# Redesigning a minibinder against FolC Bifunctional Protein

The target is FolC Bifunctional Protein from *Blattabacterium* sp.

Target sequence: MVNKQLKKESYEKLHLVLGFVREKKVDKLLKHFPVESFYYFCQPNIDRKYSIYDLIILINKLFKNRDRINFYPSVIKAFLYAKSKASKNDLILISGSTFVVSEILLYYKNFFLTFE

Starting binder sequence: METKKERRKKQLKEVEKGLKVVKKAQKLEDSDNEEVYLKLAKMGVRIRQTPDGPQITFPEPDDN

Backbone model:
Amino acid sequence: MVNKQLKKESYEKLHLVLGFVREKKVDKLLKHFPVESFYYFCQPNIDRKYSIYDLIILINKLFKNRDRINFYPSVIKAFLYAKSKASKNDLILISGSTFVVSEILLYYKNFFLTFE
Amino acid sequence: METKKERRKKQLKEVEKGLKVVKKAQKLEDSDNEEVYLKLAKMGVRIRQTPDGPQITFPEPDDN
């Protein structure tokens, strides 16, 4: 699925910026992403968010090695941190929720409108 | 050779296309349909850092 598609792409390291809406089965969703990736968990800025506090509890149960796990309440801050860690041949994937993807796309829409 | 202005316009169009797709998909995110749920989890934006600036791609839904 997502894991199979990602294996066909060319990159050195994968950085996953992930946030979810409330009541998503996050443990089920995470099975579709490579376990050896760098994870940047966050929460979308909506009332329906899966809160970062609940997510920390869940992720600490699912991941024994947390060297590659990061938590940020803000989608944009999580993304900027991932960007600061990504090398030139790395891939950053923004996913988990359409609301997280929307926040990143709006960020870049403003970026491209205000810069030349 | 593509100018910086032309590249930025192309990236803006890709971002705006992605926003339209994502806003339609947001209604489906409330769905109990597990196939739609998994497709939403596969939806993502890919970002690569290039010497010419960020490259942003919004992939088409795949067949897997």

No laboratory binding measurements inform what follows; structures and effects alike are computed predictions.

## V to W at position 22, I to R at position 47

The first mutant carries two replacements, one in the binder's first helix (22) and one in its first strand (47). It underperforms the parent sequence in silico by a wide margin, and the parent stays. In the parent, V22 packs against the target's T98, V101 and S102. I47 sits against F79, I94 and Y108 while its backbone pairs with that of I92. The mutant has no reliable predicted pose, so its new contacts can't be read. A likely problem is R47, which brings charge to a largely greasy site, though W22 may share the blame.

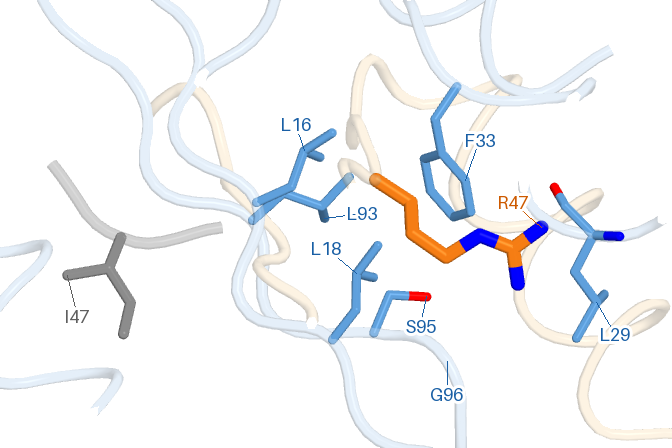
The I to R replacement at position 47, laid onto the earlier pose, near the target's F33, L93 and S95; the old side chain is gray, the new one orange and the target blue. The close-ups each come from a single predicted structure, whose polar contacts are dashed; the text goes by what most predictions agree on, which may be fewer bonds.

## Q to L at position 26, E to Q at position 29, E to N at position 34

With these three replacements, predicted affinity is far lower, so none is kept. In the parent, the side chains of Q26 and E29, both in helix 1, hydrogen-bond to the backbone of the target's T98. E29 also bonds to the side chains of S97 and T98, and E34, in helix 2, forms a salt bridge with K28. The mutant's pose can't be trusted. The trio removes two negative charges near the target's K24 and K28, which may contribute, but the replacements can't be separated.

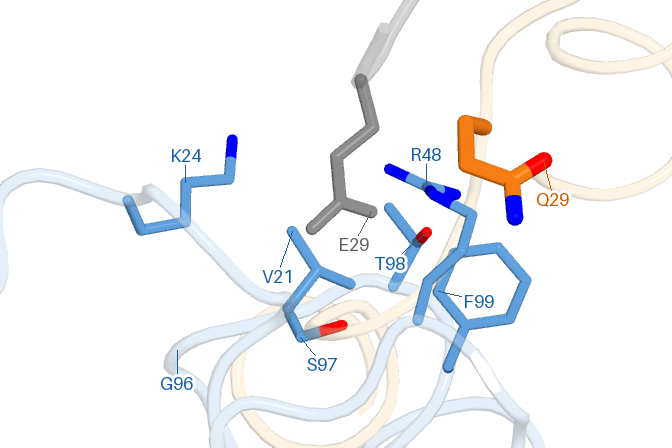
The E to Q replacement at position 29, laid onto the earlier pose, near the target's K24, S97, T98 and F99.

## L to I at position 19

This single replacement in helix 1 leaves predicted affinity about level, and the parent sequence is retained. L19 packs on the target's L105, L106 and K109; I19 keeps L105 and K109 but loses L106. Elsewhere, the binder's R8 gains a hydrogen bond to the backbone of F115. Both side chains are greasy and similar in size, which probably explains the small effect.

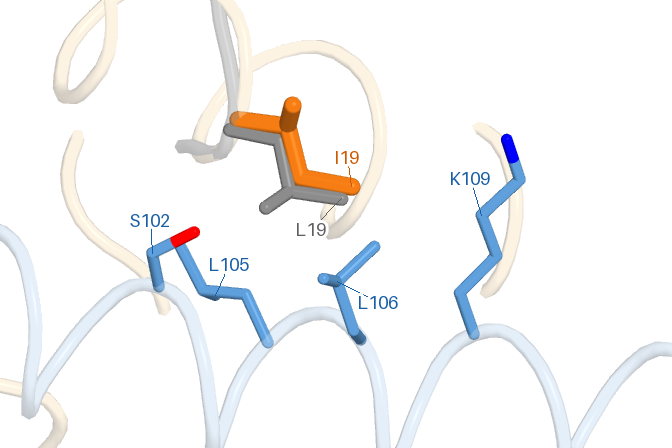
The L to I replacement at position 19 beside the target's L105, L106 and K109.

## A to L at position 25, R to V at position 48, I to R at position 56

This mutant falls far behind the parent sequence in silico, and all three replacements are dropped. A25, in helix 1, only grazes the target's T98. R48, in strand 1, reaches the backbone of S10 with a side-chain hydrogen bond and lies against L91. I56, in strand 2, packs on Y108 and F112. No dependable pose emerges for the mutant. Placing a charge at 56, against two aromatic rings, is one plausible cause among three.

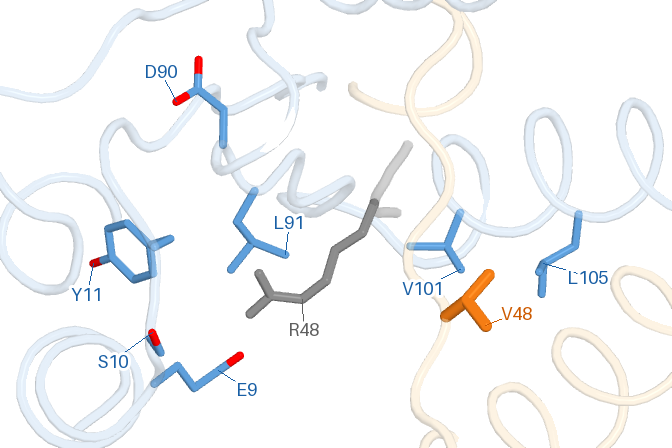
The R to V replacement at position 48, laid onto the earlier pose, near the target's E9, S10 and L91.

## G to T at position 44

Here one strand 1 residue changes, and the mutant outperforms the parent sequence. T44 is carried forward. G44 has only slight contact with the target, whereas T44 packs on L93 and S95. Nearby, Q26 gains a hydrogen bond to S102, and A41 pairs through its backbone with G96. R46 gives up its contact with L93. The likeliest reason for the gain is simply that threonine supplies a side chain where glycine has none.

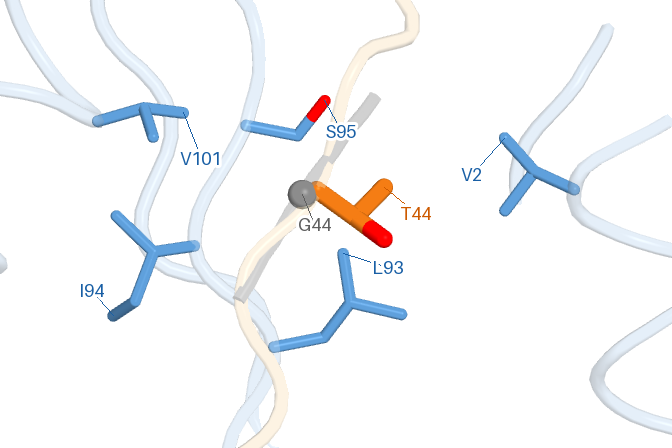
The G to T replacement at position 44 beside the target's L93, I94 and S95.

## E to R at position 29, M to H at position 43, V to Y at position 45

Predicted affinity is far lower for this trio, and the parent sequence stands. E29 hydrogen-bonds to the target's S97 and T98. M43, in the loop before strand 1, uses its backbone to bond with S95. V45 pairs backbone to backbone with I94 and packs on I94, V101 and L105. The mutant's placement is too uncertain to compare. Reversing the charge at 29 could hurt, as could the larger, more polar tyrosine at 45; this mutant can't tell them apart.

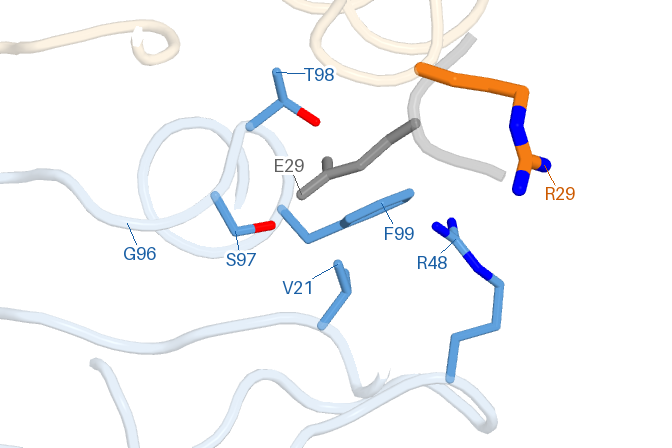
The E to R replacement at position 29 near the target's S97, T98 and F99.

## Q to F at position 26

Changed alone, this helix 1 residue makes the mutant far worse in silico, and Q26 remains. Its side chain hydrogen-bonds to the backbone of the target's T98 and to S102, while also packing on T98 and F99. The mutant yields no convincing pose. Phenylalanine's side chain can't form ordinary hydrogen bonds, so losing them is a reasonable explanation. Because nothing else changes, the result belongs to this position.

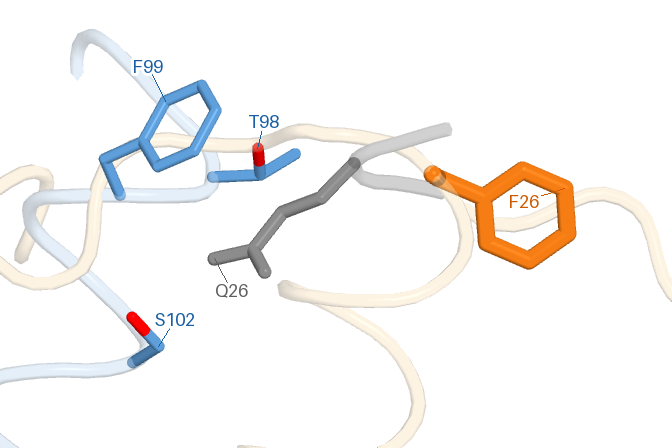
The Q to F replacement at position 26, laid onto the earlier pose, near the target's T98, F99 and S102.

## V to I at position 45, I to L at position 47

These two strand 1 replacements give lower predicted affinity, and neither is adopted. I45 keeps its partners and adds the target's I104. L47 still touches F79 and Y108 but exchanges packing on I94 for I92. Both backbone pairings survive. Farther away, E29 gains a salt bridge with K24 while E34 loses its own with K28. All the side chains involved at 45 and 47 are greasy, and the contacts offer no clear reason for the decline.

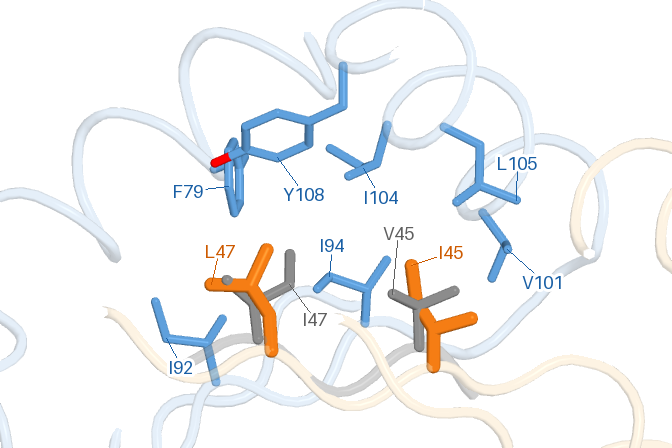
The V to I and I to L replacements at positions 45 and 47 near the target's F79, I94, I104 and Y108.

## L to Q at position 19, D to E at position 30, I to L at position 47

This mutant also underperforms the parent sequence, which is kept. L19 packs on the target's S102, L105, L106 and K109; Q19 holds on to L105 alone. In the loop between helices, D30 has a salt bridge with the target's R48, but E30 merely packs against it. L47 again trades I94 for I92. Polar Q19 is probably a poor match for this greasy patch, though its share of the loss isn't isolated.

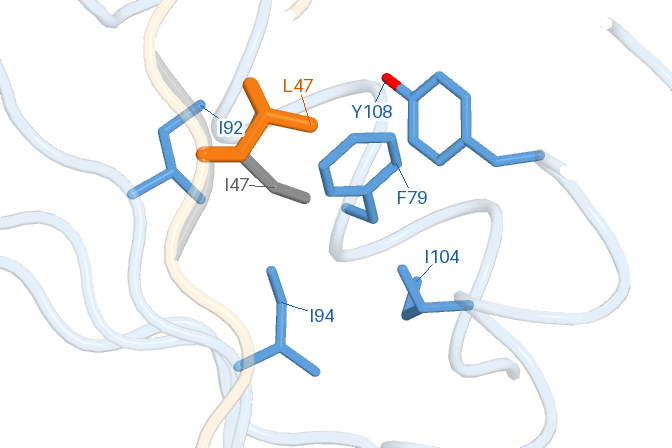
The I to L replacement at position 47 near the target's F79, I92, I94 and Y108.

## D to G at position 30, K to M at position 42

Together these replacements raise predicted affinity, and both are carried forward. G30 gives up D30's salt bridge with the target's R48. In helix 2, K42 packs on L29 and H32, while M42 packs on V2, H32 and F33. E29 also gains a backbone hydrogen bond to R48 but loses its bond to S97. Uncharged methionine may suit V2 and F33 better than lysine, but the pair is tested only as a pair.

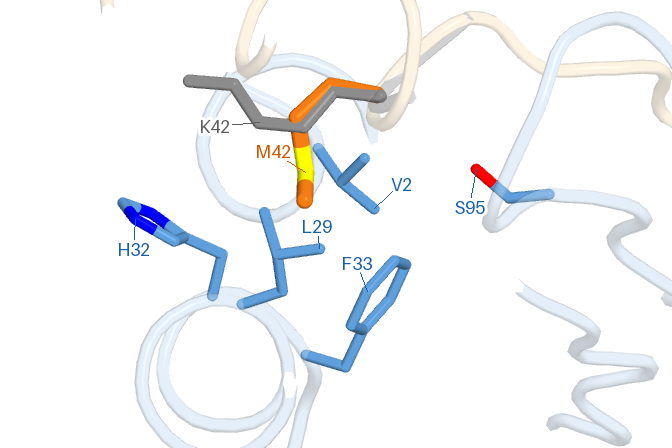
The K to M replacement at position 42 beside the target's V2, L29, H32 and F33.

## E to D at position 29, R to E at position 48, I to V at position 56

The mutant comes out roughly even with the parent sequence, so the parent remains. D29 preserves the hydrogen bonds to the target's T98 and R48. V56 still packs on Y108 and F112. The binder's R48 loses more: its salt bridge with E9 and its bond to the backbone of S10 vanish, leaving E48 with slight contact to L91. Like charges at E48 and E9 should be unfavorable, yet no net penalty appears.

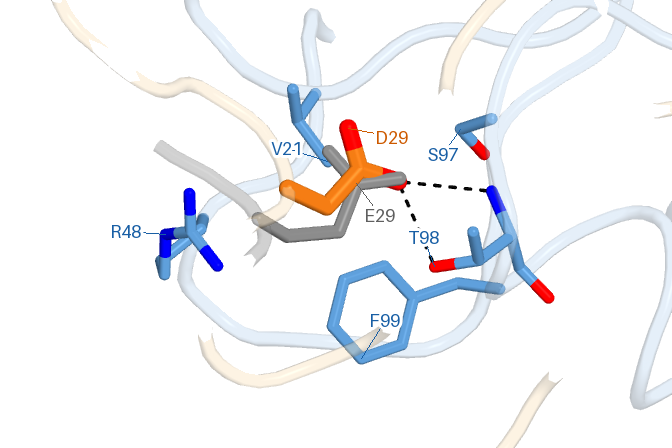
The E to D replacement at position 29 near the target's V21, S97, T98 and F99.

## K to R at position 10, K to A at position 13, P to S at position 59

This mutant outperforms the parent sequence, and all three replacements are carried forward. Positions 10 and 13, in helix 1, have no lasting target contact before or after. Position 59, in strand 2, only grazes Q5 either way. F58 gains packing on V101 as V45 loses it. The contacts don't explain the improvement.

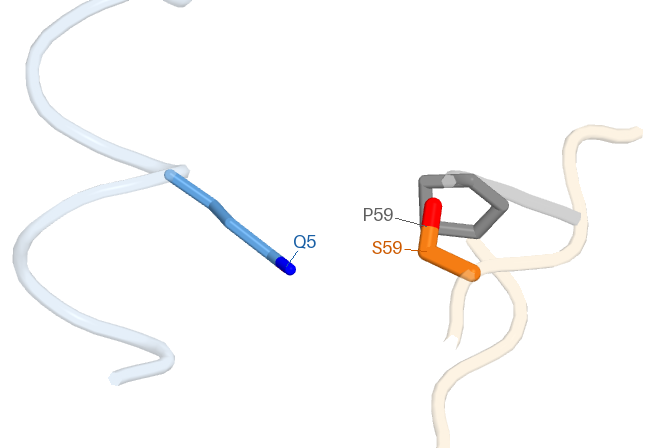
The P to S replacement at position 59 near the target's Q5.

## D to A at position 62, N to S at position 64

Near the binder's tail, these replacements make little predicted difference, and the parent sequence is kept. D62 lightly touches the target's M1 and Q5, while N64 has a backbone hydrogen bond to K4. A62 and S64 have no steady contact. That so little changes suggests these tail contacts matter little.

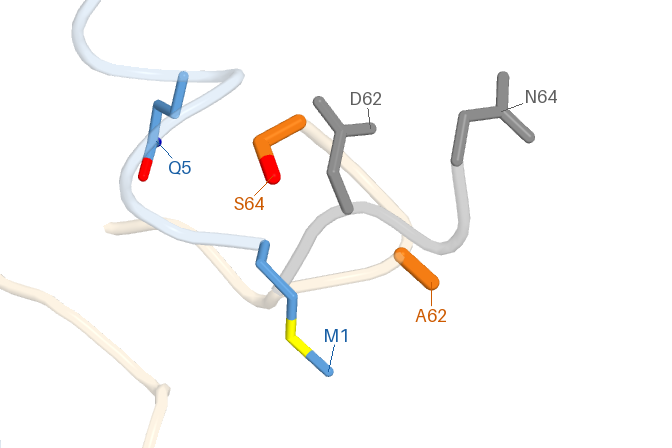
The D to A and N to S replacements at positions 62 and 64 near the target's M1 and Q5.

## M to K at position 42, T to S at position 44

This mutant is predicted to bind about as well as the parent sequence, which is retained. M42 packs on the target's M1, V2, L29, H32 and F33. K42 keeps only V2 and H32, but adds a hydrogen bond to H32. S44 packs on L93 just as T44 does. The new polar contact may offset some of the lost packing.

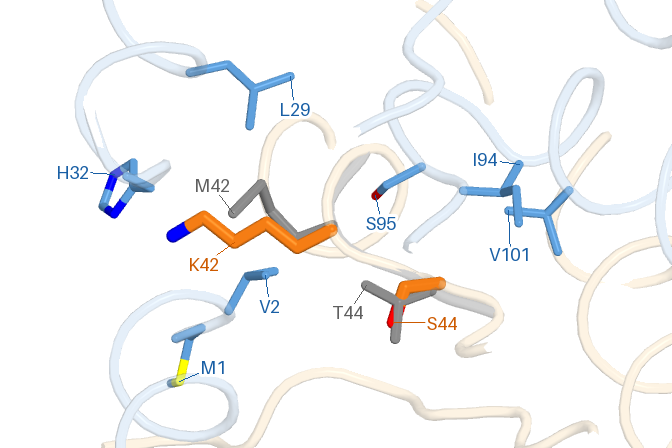
The M to K and T to S replacements at positions 42 and 44 near the target's V2, L29, H32 and S95.

## Y to Q at position 37, A to L at position 41, R to A at position 46

Predicted affinity is higher with this trio, and all three replacements are carried forward. In helix 2, Y37 packs on the target's E23 and L29, while Q37 hydrogen-bonds to K24. A41 touches L29; L41 reaches V2, L29, H32, F33 and G96, keeping its backbone bond to S95. In strand 1, A46 loses R46's salt bridge with E9. Added greasy surface at 41 is a plausible contributor, though the three aren't separated.

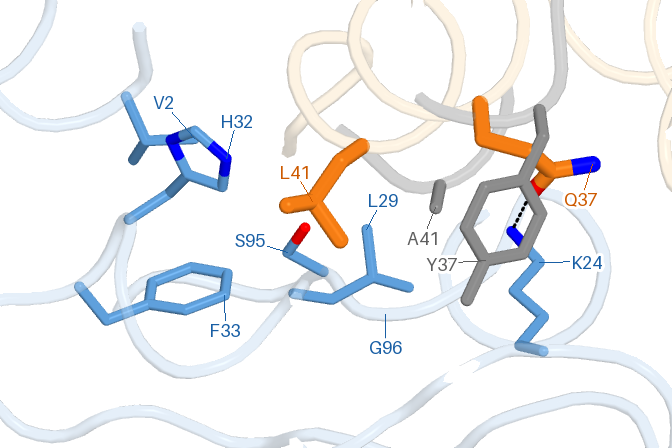
The Y to Q and A to L replacements at positions 37 and 41 near the target's V2, K24, L29 and F33.

## R to K at position 8, P to D at position 54, E to D at position 60

The outcome is near parity, so the parent sequence stays. K8, in helix 1, still packs on the target's F112 and E116 and adds hydrogen bonds. In strand 2, P54 packs on Y108, F111 and F112; D54 keeps only Y108, but gains a hydrogen bond to it and a salt bridge with K83. D60 loses a faint touch on Q5. New polar contacts may balance the packing lost.

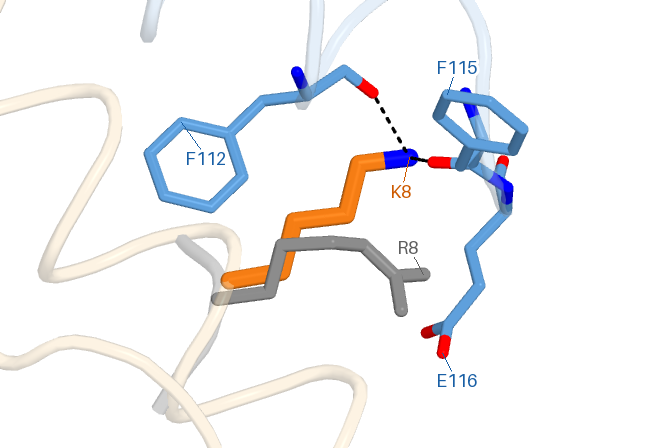
The R to K replacement at position 8 near the target's F112, F115 and E116.

## G to D at position 30

Tested alone, this loop replacement produces no appreciable change, and G30 remains. D30 forms a salt bridge with the target's R48, which G30 only grazes, and E29 gains packing on V21. Opposite charges meet, yet the prediction shows no clear benefit; perhaps the site is too exposed for the bridge to count for much.

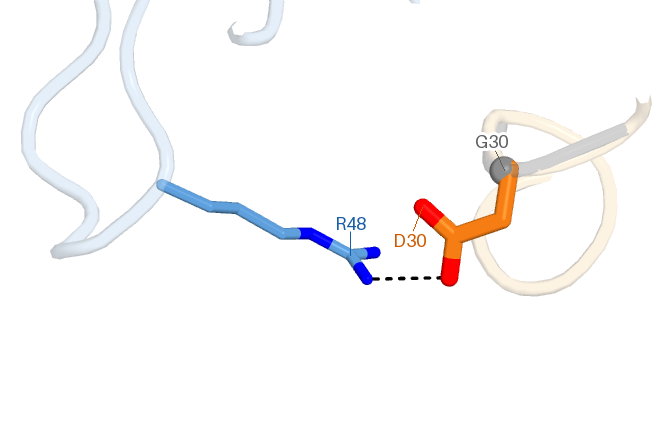
The G to D replacement at position 30 near the target's R48.

## The final design

The best design is the parent sequence left standing after G to D at position 30. It combines T44, G30, M42, R10, A13, S59, Q37, L41 and A46, and its predicted affinity is far higher than the starting design's.

Final binder sequence: METKKERRKRQLAEVEKGLKVVKKAQKLEGSDNEEVQLKLLMMTVAIRQTPDGPQITFSEPDDN

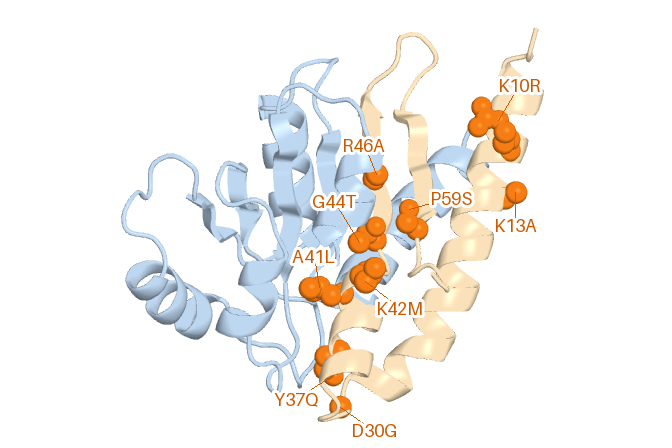
The whole final complex, with the target pale blue, the binder pale orange and the side chains that differ from the start shown as orange spheres.

## What this target wants from a binder

The predictions favor a greasy face on helix 1. L12, V15, L19 and V22 line the target's T98 to L113 region, and isoleucine also serves at 19. Position 26 wants a polar side chain that can bond to T98's backbone: phenylalanine there is the clearest single change to avoid. An acid at 29 suits T98 and nearby K24; aspartate is tolerated within a trio, while glutamine and arginine appear only in failing groups.

On strand 1, threonine at 44 is favored over glycine. V45 and I47 pair with the target's own strand, and every mutant altering 47 loses, though never with that change alone. In helix 2, leucine at 41 and methionine at 42 cover V2, H32 and F33 in improved designs, but lysine at 42 also holds level when paired with serine at 44.

Salt bridges deserve less faith. The one at 30 brings no clear gain, and losing those at 46 and 48 doesn't prevent good or level results in combination. The predictions favor fitting greasy contacts and well-placed hydrogen bonds before adding charge at the rim.